A largely helical, polar surface poses a hard chemical problem for an antibody. Its glutamates, glutamines and lysine are already well served by water, so a binder must replace those interactions while finding what little nonpolar surface there is to bury. Here that surface belonged to a nuclear transport factor 2 family protein from Glutamicibacter. All structures and outcomes were predictions, with no measured affinities behind them.

Target: MQVDIPGNCGNAPRHQIIIGIIEALHAKDLQALHERCAEDVRWEIAGSGKITGFEAIAQWAKSGTPTDSLKFSSVLTHGKEGSVDGICTDDSGASTHFSHVFQFASAGKNAKLKAVRSYFIPAAS

Starting antibody Fv: VH: QVQLTESGPGLVAPSQSLSITCTVSGFSLTSFEVHWVRQPPGKGLEWLVVIRINGNTYYNSALKSRLSISKDNSKSQVFLKMNSLQTDDTAMYYCARLLSSGYWGQGTTLTVSS VL: DIELTQSPATLSVTPGDSVSLSCRASQSLKGAVHWYQQKSHESPRLLIKYISTLQSGIPSRFSGSGSGTDFTLSINSVETEDFGMYFCQQNGKTTDTFGGGTKLEIK

Predicted starting complex, target first:
């Protein structure tokens, strides 16, 4: 999986954490996701539904199509929140614009992810 | 309470087919995948197959030509079929939730014998 | 397919001993390695998930560690109820695998 991050945008510790969560999701890296997520994490997919609890998120991650490339455009953090956006391309060549908004348990660098709200918009073919 | 219960034929002759049903309760098959695992007498665990929540199936490569799995979400049932049974297919057969939950059925014994 | 090789095949110990059980994967794993205990005539029981996380209700004398291809289950001060079979399991690929097992038995 090819990963592109804007210039200096991924250097802050929390920036690297939220980039890493999305990399782990697309790579189906369940260990890395488990390290960052609270057991009771909630993941809302706008227009689709909510996934509650780490086990359900792990099953959702395993069910996704393989990702060939993941390109981040913006990476932002403030307090216990953060956001990323970009575009991913699967192994069939289909592209999807994404945005994720993250909420951590606290502002500390070791805080667990409590909630994510994600937006996925298929690119026009 | 999460429960998984296997129901199968017990005794089958060689060359015939196995059909085993896993009935689940306490969770939805649209939310959790189900695996099949077998254990020959006195031996270890052998992973067979999974049906994902989206219906996709993945098989132990050594057994793929003889296995199939399907499910009925509305009946809370998962079905395992294995063709061309031989005596070394004699085992305890379990259905389970393995993706970090660790819920197992009690198992059902299959004996393949003339 | 991923192979998991468990060693030793059998450990004979006295209660109170501390032991380590090895699980080695044929490839580096992205998912997780989990550990199960199985006593005679019972279904397997999950002990450790994602290498090192103790399942709820499992005694703290059990611990897990490892990375890449090498994983370890440790039991500090074995108790009589700990005798039985131990299996590692991986779910880091599209298919799952169990190791061949380690029998922990009383000396």
């Amino acid at each position: 999986m090819q990963v592109d991050i804007p210039g200096n945008c991924g250097n802050a510790p929390r920036h690297q954490i939220i980039i890493g969560i999305i990399e782990a999701l697309h790579a189906k890296d369940l260990q890395a996701l488990h390290e960052r997520c609270a057991e009771d994490v909630r993941w809302e997919i706008a227009g689709s539904g909510k996934i509650t609890g780490f086990e359900a998120i792990a099953q959702w991650a395993k069910s996704g199509t393989p990702t060939d490339s993941l390109k981040f455009s913006s990476v932002l953090t403030h307090g216990k929140e953060g956001s990323v956006d970009g575009i991913c391309t699967d192994d069939s060549g289909a592209s999807t614009h994404f945005s994720h908004v993250f909420q951590f348990a606290s502002a500390g660098k070791n805080a667990k992810l409590k909630a994510v709200r994600s937006y996925f918009i298929p690119a026009a073919s | 309470q999460v429960q998984l219960t296997e129901s199968g034929p017990g005794l089958v002759a060689p060359s015939q087919s196995l059909s085993i049903t896993c009935t689940v309760s306490g969770f939805s098959l649209t939310s959790f995948e189900v695996h099949w695992v077998r254990q020959p007498p006195g031996k270890g665990l052998e992973w067979l197959v999974v049906i994902r929540i989206n219906g996709n199936t993945y098989y132990n490569s050594a057994l793929k030509s003889r296995l199939s799995i399907s499910k009925d979400n509305s009946k809370s049932q998962v079905f395992l079929k294995m063709n061309s049974l031989q005596t070394d297919d004699t085992a305890m057969y379990y259905c389970a939730r393995l993706l970090s939950s660790g819920y197992w059925g009690q198992g059902t014994t299959l004996t393949v014998s003339s | 397919d991923i192979e998991l090789t468990q060693s030793p095949a059998t450990l004979s110990v006295t209660p109170g001993d501390s032991v380590s059980l090895s699980c080695r994967a044929s490839q580096s794993l992205k998912g997780a390695v989990h550990w199960y205990q199985q006593k005679s005539h019972e279904s397997p029981r999950l002990l450790i998930k994602y290498i090192s996380t103790l399942q709820s209700g499992i005694p703290s004398r059990f611990s897990g560690s490892g990375s890449g291809t090498d994983f370890t289950l440790s039991i500090n001060s074995v108790e009589t109820e700990d005798f039985g079979m131990y299996f590692c399991q991986q779910n880091g690929k599209t298919t799952d695998t169990f190791g061949g097992g380690t029998k922990l038995e009383i000396k």

Numbering runs sequentially along each chain. Binder residues are marked heavy or light, and all others belong to the target.

## Mutant 1

The mutations were heavy S31->D, heavy S101->T, light K30->Y and light Y50->F. Heavy S31 had grazed Q59, heavy S101 had no steady partner, light K30 had skimmed A27, D29 and Q31, and light Y50 had rested against L30, Q31, H34 and F54.

Predicted binding was much weaker than for the starting design. Light F50 preserved the packing and light Y30 reached K28 and L30, but heavy E33 lost its backbone hydrogen bond to Q59. That loss may have mattered, though no single mutation could be blamed.

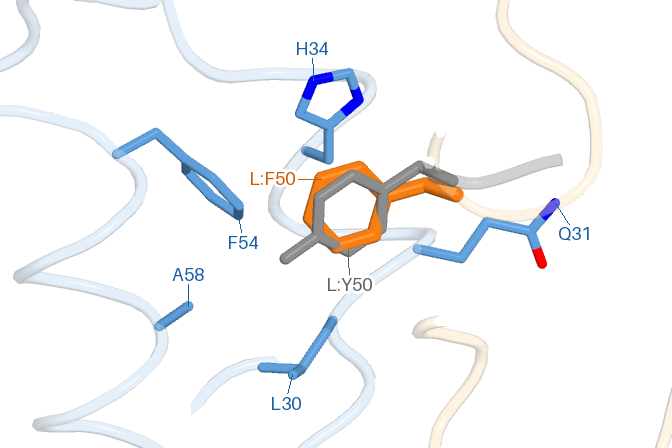
Light Y50->F beside L30, Q31, H34 and F54, with the old side chain gray, the new one orange and target residues blue. In every panel, a dashed line is a polar contact in that particular model; the discussion ignores those that don't recur across predictions.

## Mutant 2

Heavy R52->P replaced an arginine lying near the like charge of K62, and light G31->V replaced a glycine that brushed Q31.

The pair was predicted to bind far worse, and no reliable pose emerged. Any relief of repulsion was perhaps outweighed by proline distorting CDR-H2 or valine crowding CDR-L1.

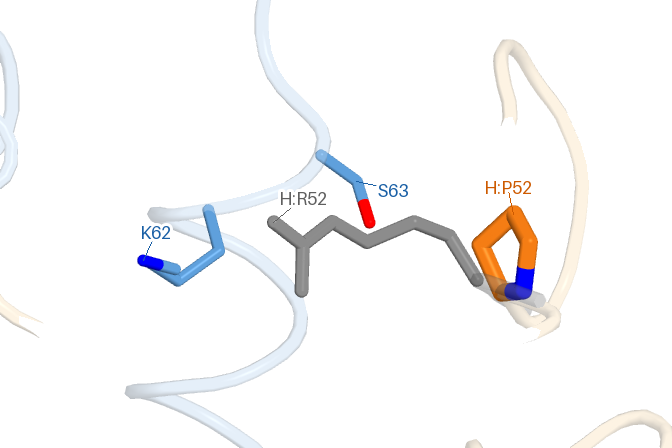
Heavy R52->P near K62 and S63, overlaid on the earlier pose.

## Mutant 3

This mutant combined heavy E33->K with light K30->R, light G31->E and light G92->F. Heavy E33 had packed against Q59 and hydrogen-bonded to it through its backbone. Light K30 and light G31 had only skimmed the region around Q31, and light G92 had no stable contact.

Predicted binding fell sharply, leaving no trustworthy complex. Added positive charge near K62 and the loss of two flexible glycines were both plausible causes.

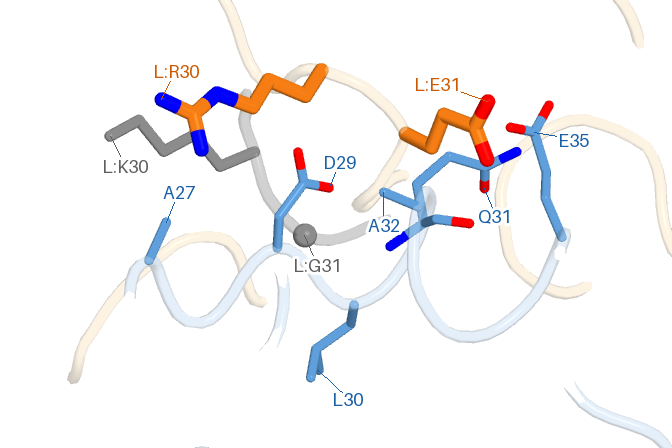
Light K30->R and light G31->E near D29, L30 and Q31, overlaid on the earlier pose.

## Mutant 4

Heavy R97->K and light K49->L altered residues that formed salt bridges with E55 and E39, respectively. Heavy S101->Y and light G92->L enlarged residues without steady partners.

The mutant was predicted to bind much worse and could not be placed with confidence. Leucine cannot pair with a carboxylate, and lysine has less reach than arginine, so disrupted salt bridges were a reasonable suspect, as was the added bulk.

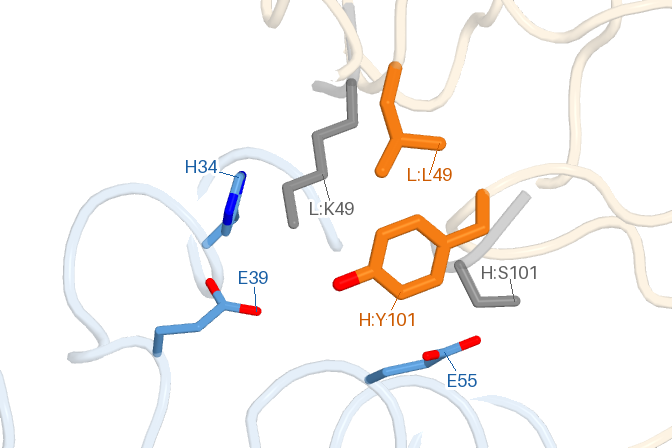
Light K49->L and heavy S101->Y with H34, E39 and E55.

## Mutant 5

Heavy E33->Q, alone, neutralized the CDR-H1 residue that lay against Q59 and bonded to it through its backbone.

Predicted binding was weaker. The glutamine still packed there, and heavy R52 gained a hydrogen bond to Q59, but the backbone bond disappeared. In this setting, the new contact apparently did not repay the loss.

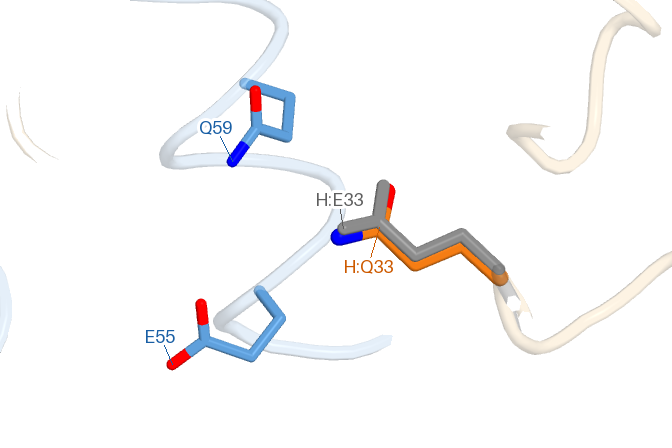
Heavy E33->Q beside E55 and Q59, with the old binder overlaid on the new pose.

## Mutant 6

Light G31->Y put an aromatic ring where CDR-L1 had only just reached Q31.

This single mutation was predicted to bind far worse, with no dependable pose. Glycine probably supplied clearance or a backbone shape that larger residues could not, which would also fit the earlier valine and glutamate mutants. A faint contact need not mean spare room.

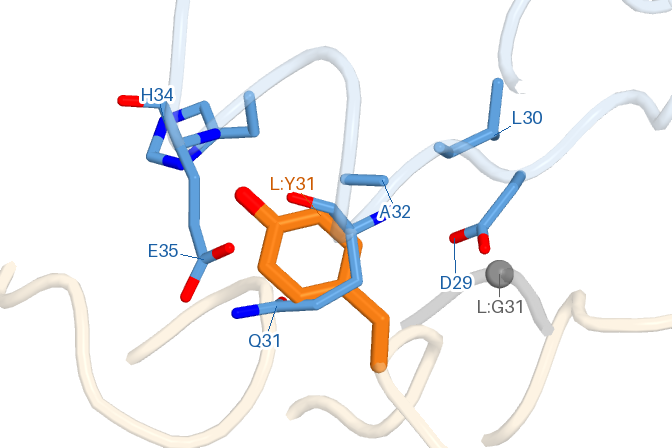
Light G31->Y near D29, L30 and Q31, overlaid on the earlier pose.

## Mutant 7

Heavy S31->F, heavy L99->I and heavy S101->E came with light Y50->H. Heavy S31 had brushed Q59, heavy L99 had brushed E55, and heavy S101 had held nothing steadily. Light Y50 had covered L30, Q31, H34 and F54.

Predicted binding was far weaker, and the pose was uncertain. Histidine may have covered the patch poorly, or the new glutamate may have repelled E55.

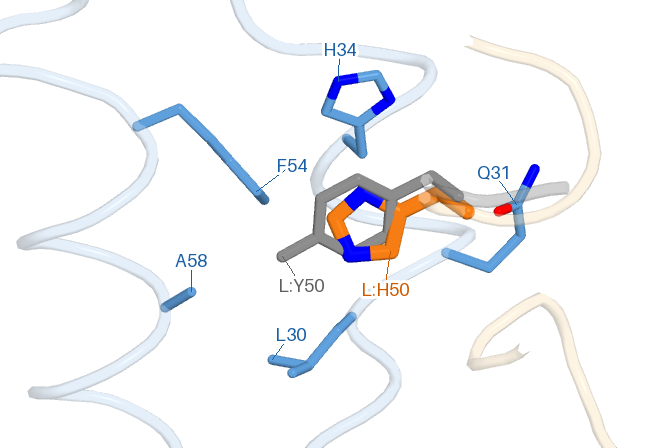
Light Y50->H beside L30, Q31, H34 and F54, overlaid on the earlier pose.

## Mutant 8

Heavy L99->S shortened a side chain at the edge of E55, while light G31->F enlarged the glycine beside Q31.

The mutant was predicted to bind much worse, without a credible pose. The phenylalanine could have sufficed, given the result with tyrosine, so little could be learned about the serine.

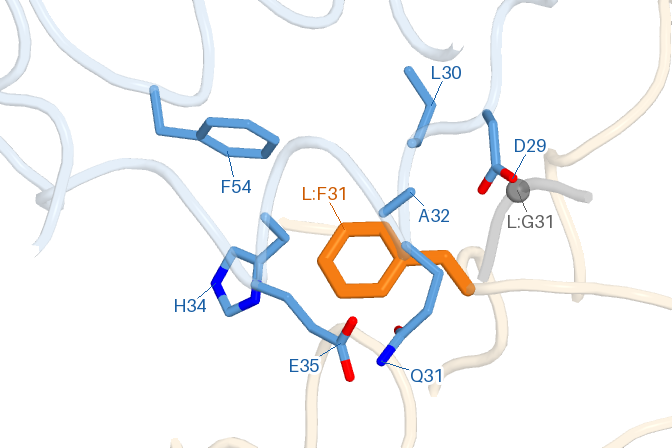
Light G31->F near L30, Q31 and H34, overlaid on the earlier pose.

## Mutant 9

Light I51->T made a CDR-L2 residue smaller and more polar where it had grazed Q31.

Predicted binding was stronger, and this mutant became the running best. The threonine also only grazed Q31. Elsewhere, heavy L99 settled against L30, and light N91 lost a backbone bond to K62. A small shift in docking may have helped, but the local contacts did not explain the gain.

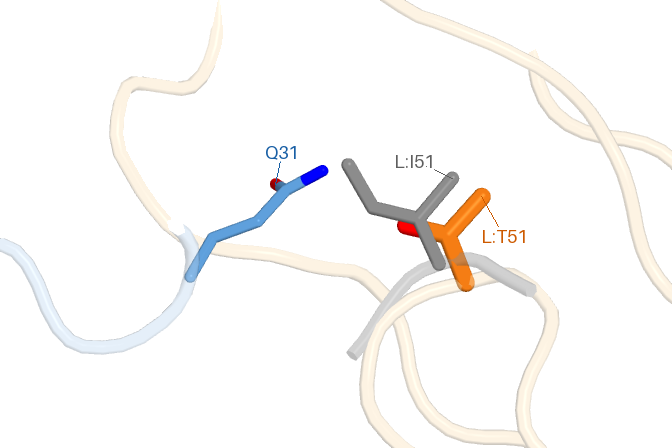
Light I51->T beside Q31.

## Mutant 10

Light A32->G removed a methyl group that had pressed against Q31.

Predicted binding was essentially unchanged, so the running best stood. The glycine backbone hydrogen-bonded to Q31, while heavy L99 left L30 and heavy N54 lost its bond to the S63 backbone. Gains and losses seemed to cancel.

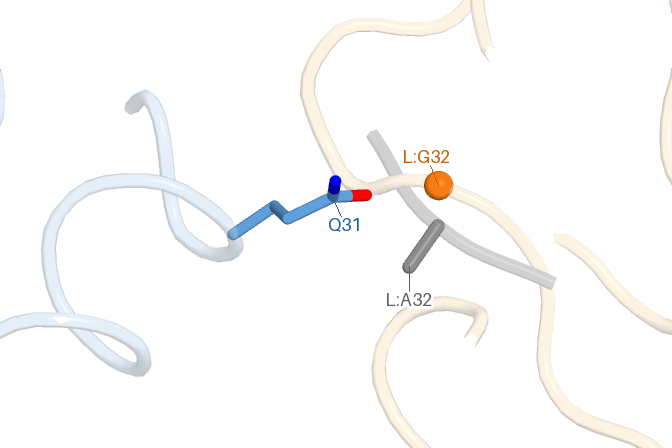
Light A32->G beside Q31.

## Mutant 11

Heavy E33->Q returned, joined by heavy I53->Y, light A32->P and light S52->K. In the running best, heavy E33 held Q59 and formed a salt bridge with K62. Heavy I53 lay against S63, light A32 lay against Q31, and light S52 had no regular partner.

The combination was predicted to bind better, and all four mutations were carried forward. Heavy Y53 spread across Q59, W60 and S63, light P32 met L30, and light K52 formed a salt bridge with E35. Heavy Q33 gave up the K62 pairing but, unlike in mutant 5, kept the backbone bond to Q59. Heavy S31 added another. Broader packing and the new charge pair probably contributed, although neither was tested alone.

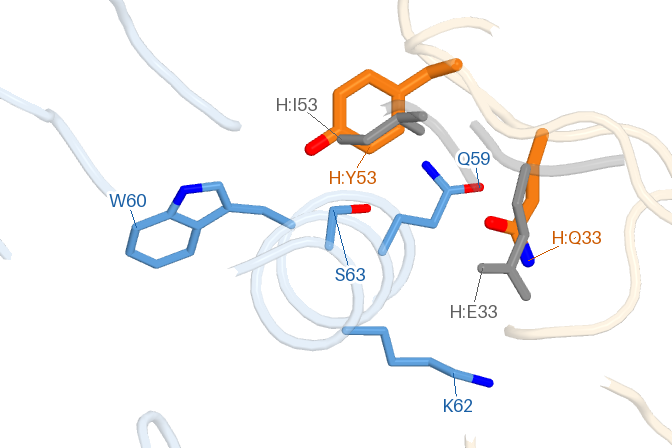
Heavy I53->Y and heavy E33->Q with Q59, W60, K62 and S63.

## Mutant 12

Heavy F32->W enlarged a ring resting on E55 and A56, and light K93->R changed a residue in slight contact with K62.

Predicted binding was weaker than for the running best. The tryptophan extended to Q59 and the arginine remained marginal, so the contacts offered no clear explanation. Touching more of the target was not enough.

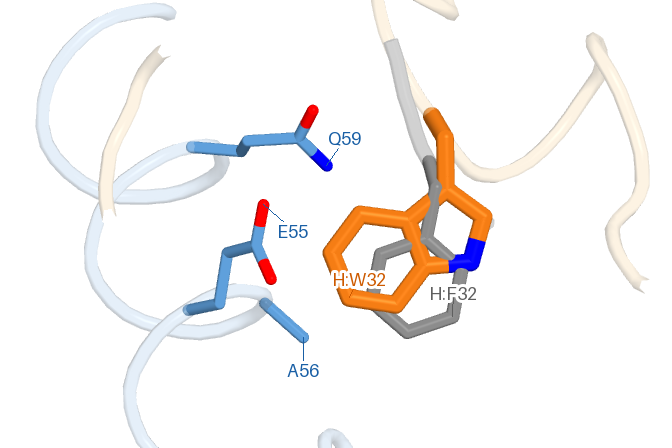
Heavy F32->W with E55, A56 and Q59.

## Mutant 13

Heavy R52->W replaced an arginine that hydrogen-bonded to the K62 backbone while sitting near its positive charge. Light T51->I restored the original isoleucine in place of a threonine that by now hydrogen-bonded to Q31.

This mutant was predicted to bind better and became the running best. Heavy W52 lay against K62 and S63, and light I51 packed against Q31. Heavy Q33 gained another bond to Q59, and the light K93 backbone bonded to K62. Exchanging repulsion for ring packing was a plausible benefit, one that proline could not have matched, but the two mutations were not separated.

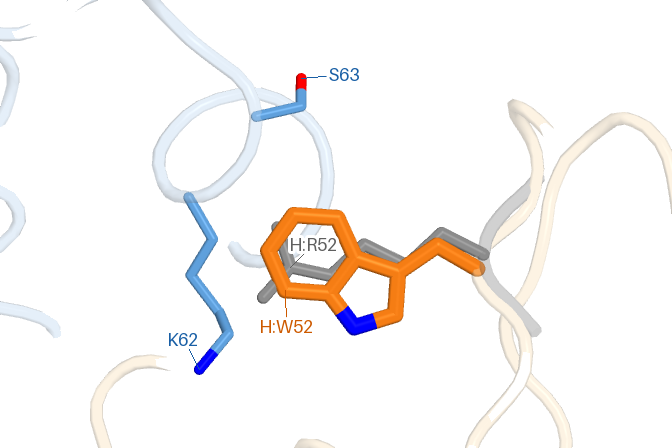
Heavy R52->W beside K62 and S63.

## Mutant 14

Heavy F32->Y added a hydroxyl to the ring on E55. Heavy L99->G removed a side chain now nestled against A58, Q59 and K62.

Predicted binding dropped steeply. The tyrosine moved to G53, and the glycine only brushed E55. Despite new contacts elsewhere, both backbone bonds to Q59 vanished and heavy W52 left K62. Losing the leucine's support may have let the heavy chain slip, though the tyrosine could also have contributed.

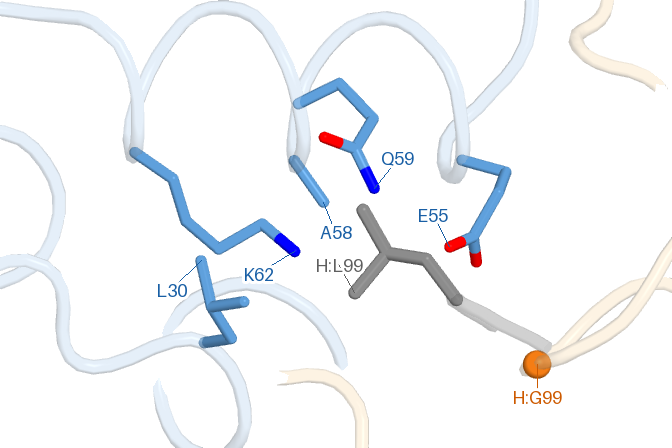
Heavy L99->G with E55, A58, Q59 and K62.

## Mutant 15

Light V33->L lengthened a residue on the fringe of Q31. Light Y50->T replaced the tyrosine that covered L30, Q31, H34 and F54 and bonded to Q31 through its backbone.

The mutant was predicted to bind far worse, and no convincing pose remained. Threonine was probably too small to span that patch, although leucine might also have disturbed CDR-L1.

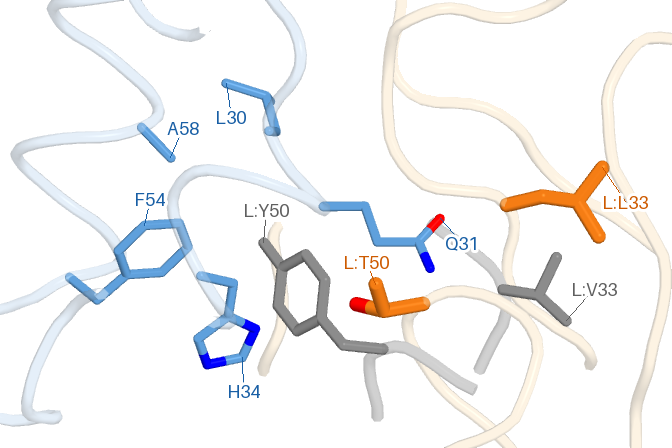
Light Y50->T and light V33->L with L30, Q31, H34 and F54.

## What the site asked for

Mutant 13 was the overall best, with a confidently modelled interface and much stronger predicted binding than the start. It carried heavy E33->Q, heavy R52->W, heavy I53->Y, light A32->P and light S52->K.

Its sequence: VH: QVQLTESGPGLVAPSQSLSITCTVSGFSLTSFQVHWVRQPPGKGLEWLVVIWYNGNTYYNSALKSRLSISKDNSKSQVFLKMNSLQTDDTAMYYCARLLSSGYWGQGTTLTVSS VL: DIELTQSPATLSVTPGDSVSLSCRASQSLKGPVHWYQQKSHESPRLLIKYIKTLQSGIPSRFSGSGSGTDFTLSINSVETEDFGMYFCQQNGKTTDTFGGGTKLEIK

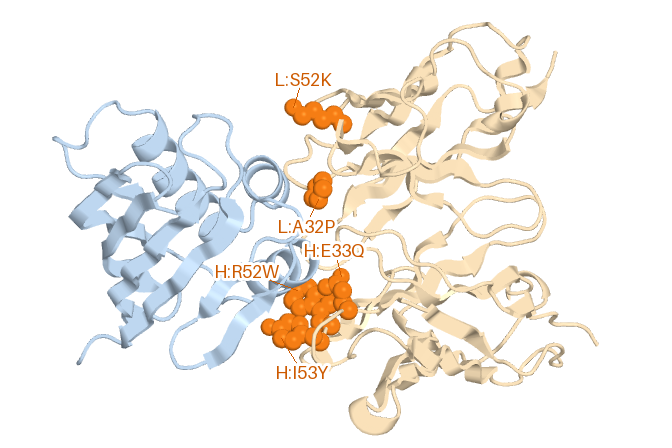
The final complex, with the target pale blue, the binder pale orange and side chains differing from the start as orange spheres.

The predictions favored positive partners for the target's glutamates: heavy R97 for E55, light K49 for E39 and light K52 for E35. They favored broad rings on the helices, with light Y50 over L30, Q31, H34 and F54, heavy F32 on E55, and heavy W52 and heavy Y53 along Q59, K62 and S63. Around Q59, they favored leucine packing from heavy L99 and backbone hydrogen bonds from heavy S31 and heavy Q33, although that glutamine had been unfavorable alone.

Most of these preferences came from combined mutations, so they remained inferences. On that evidence, the changes to avoid were positive charge beside K62, broken salt bridges, and replacement of light Y50 or heavy L99. The clearest warning was against bulk at light G31, where the predictions favored keeping glycine.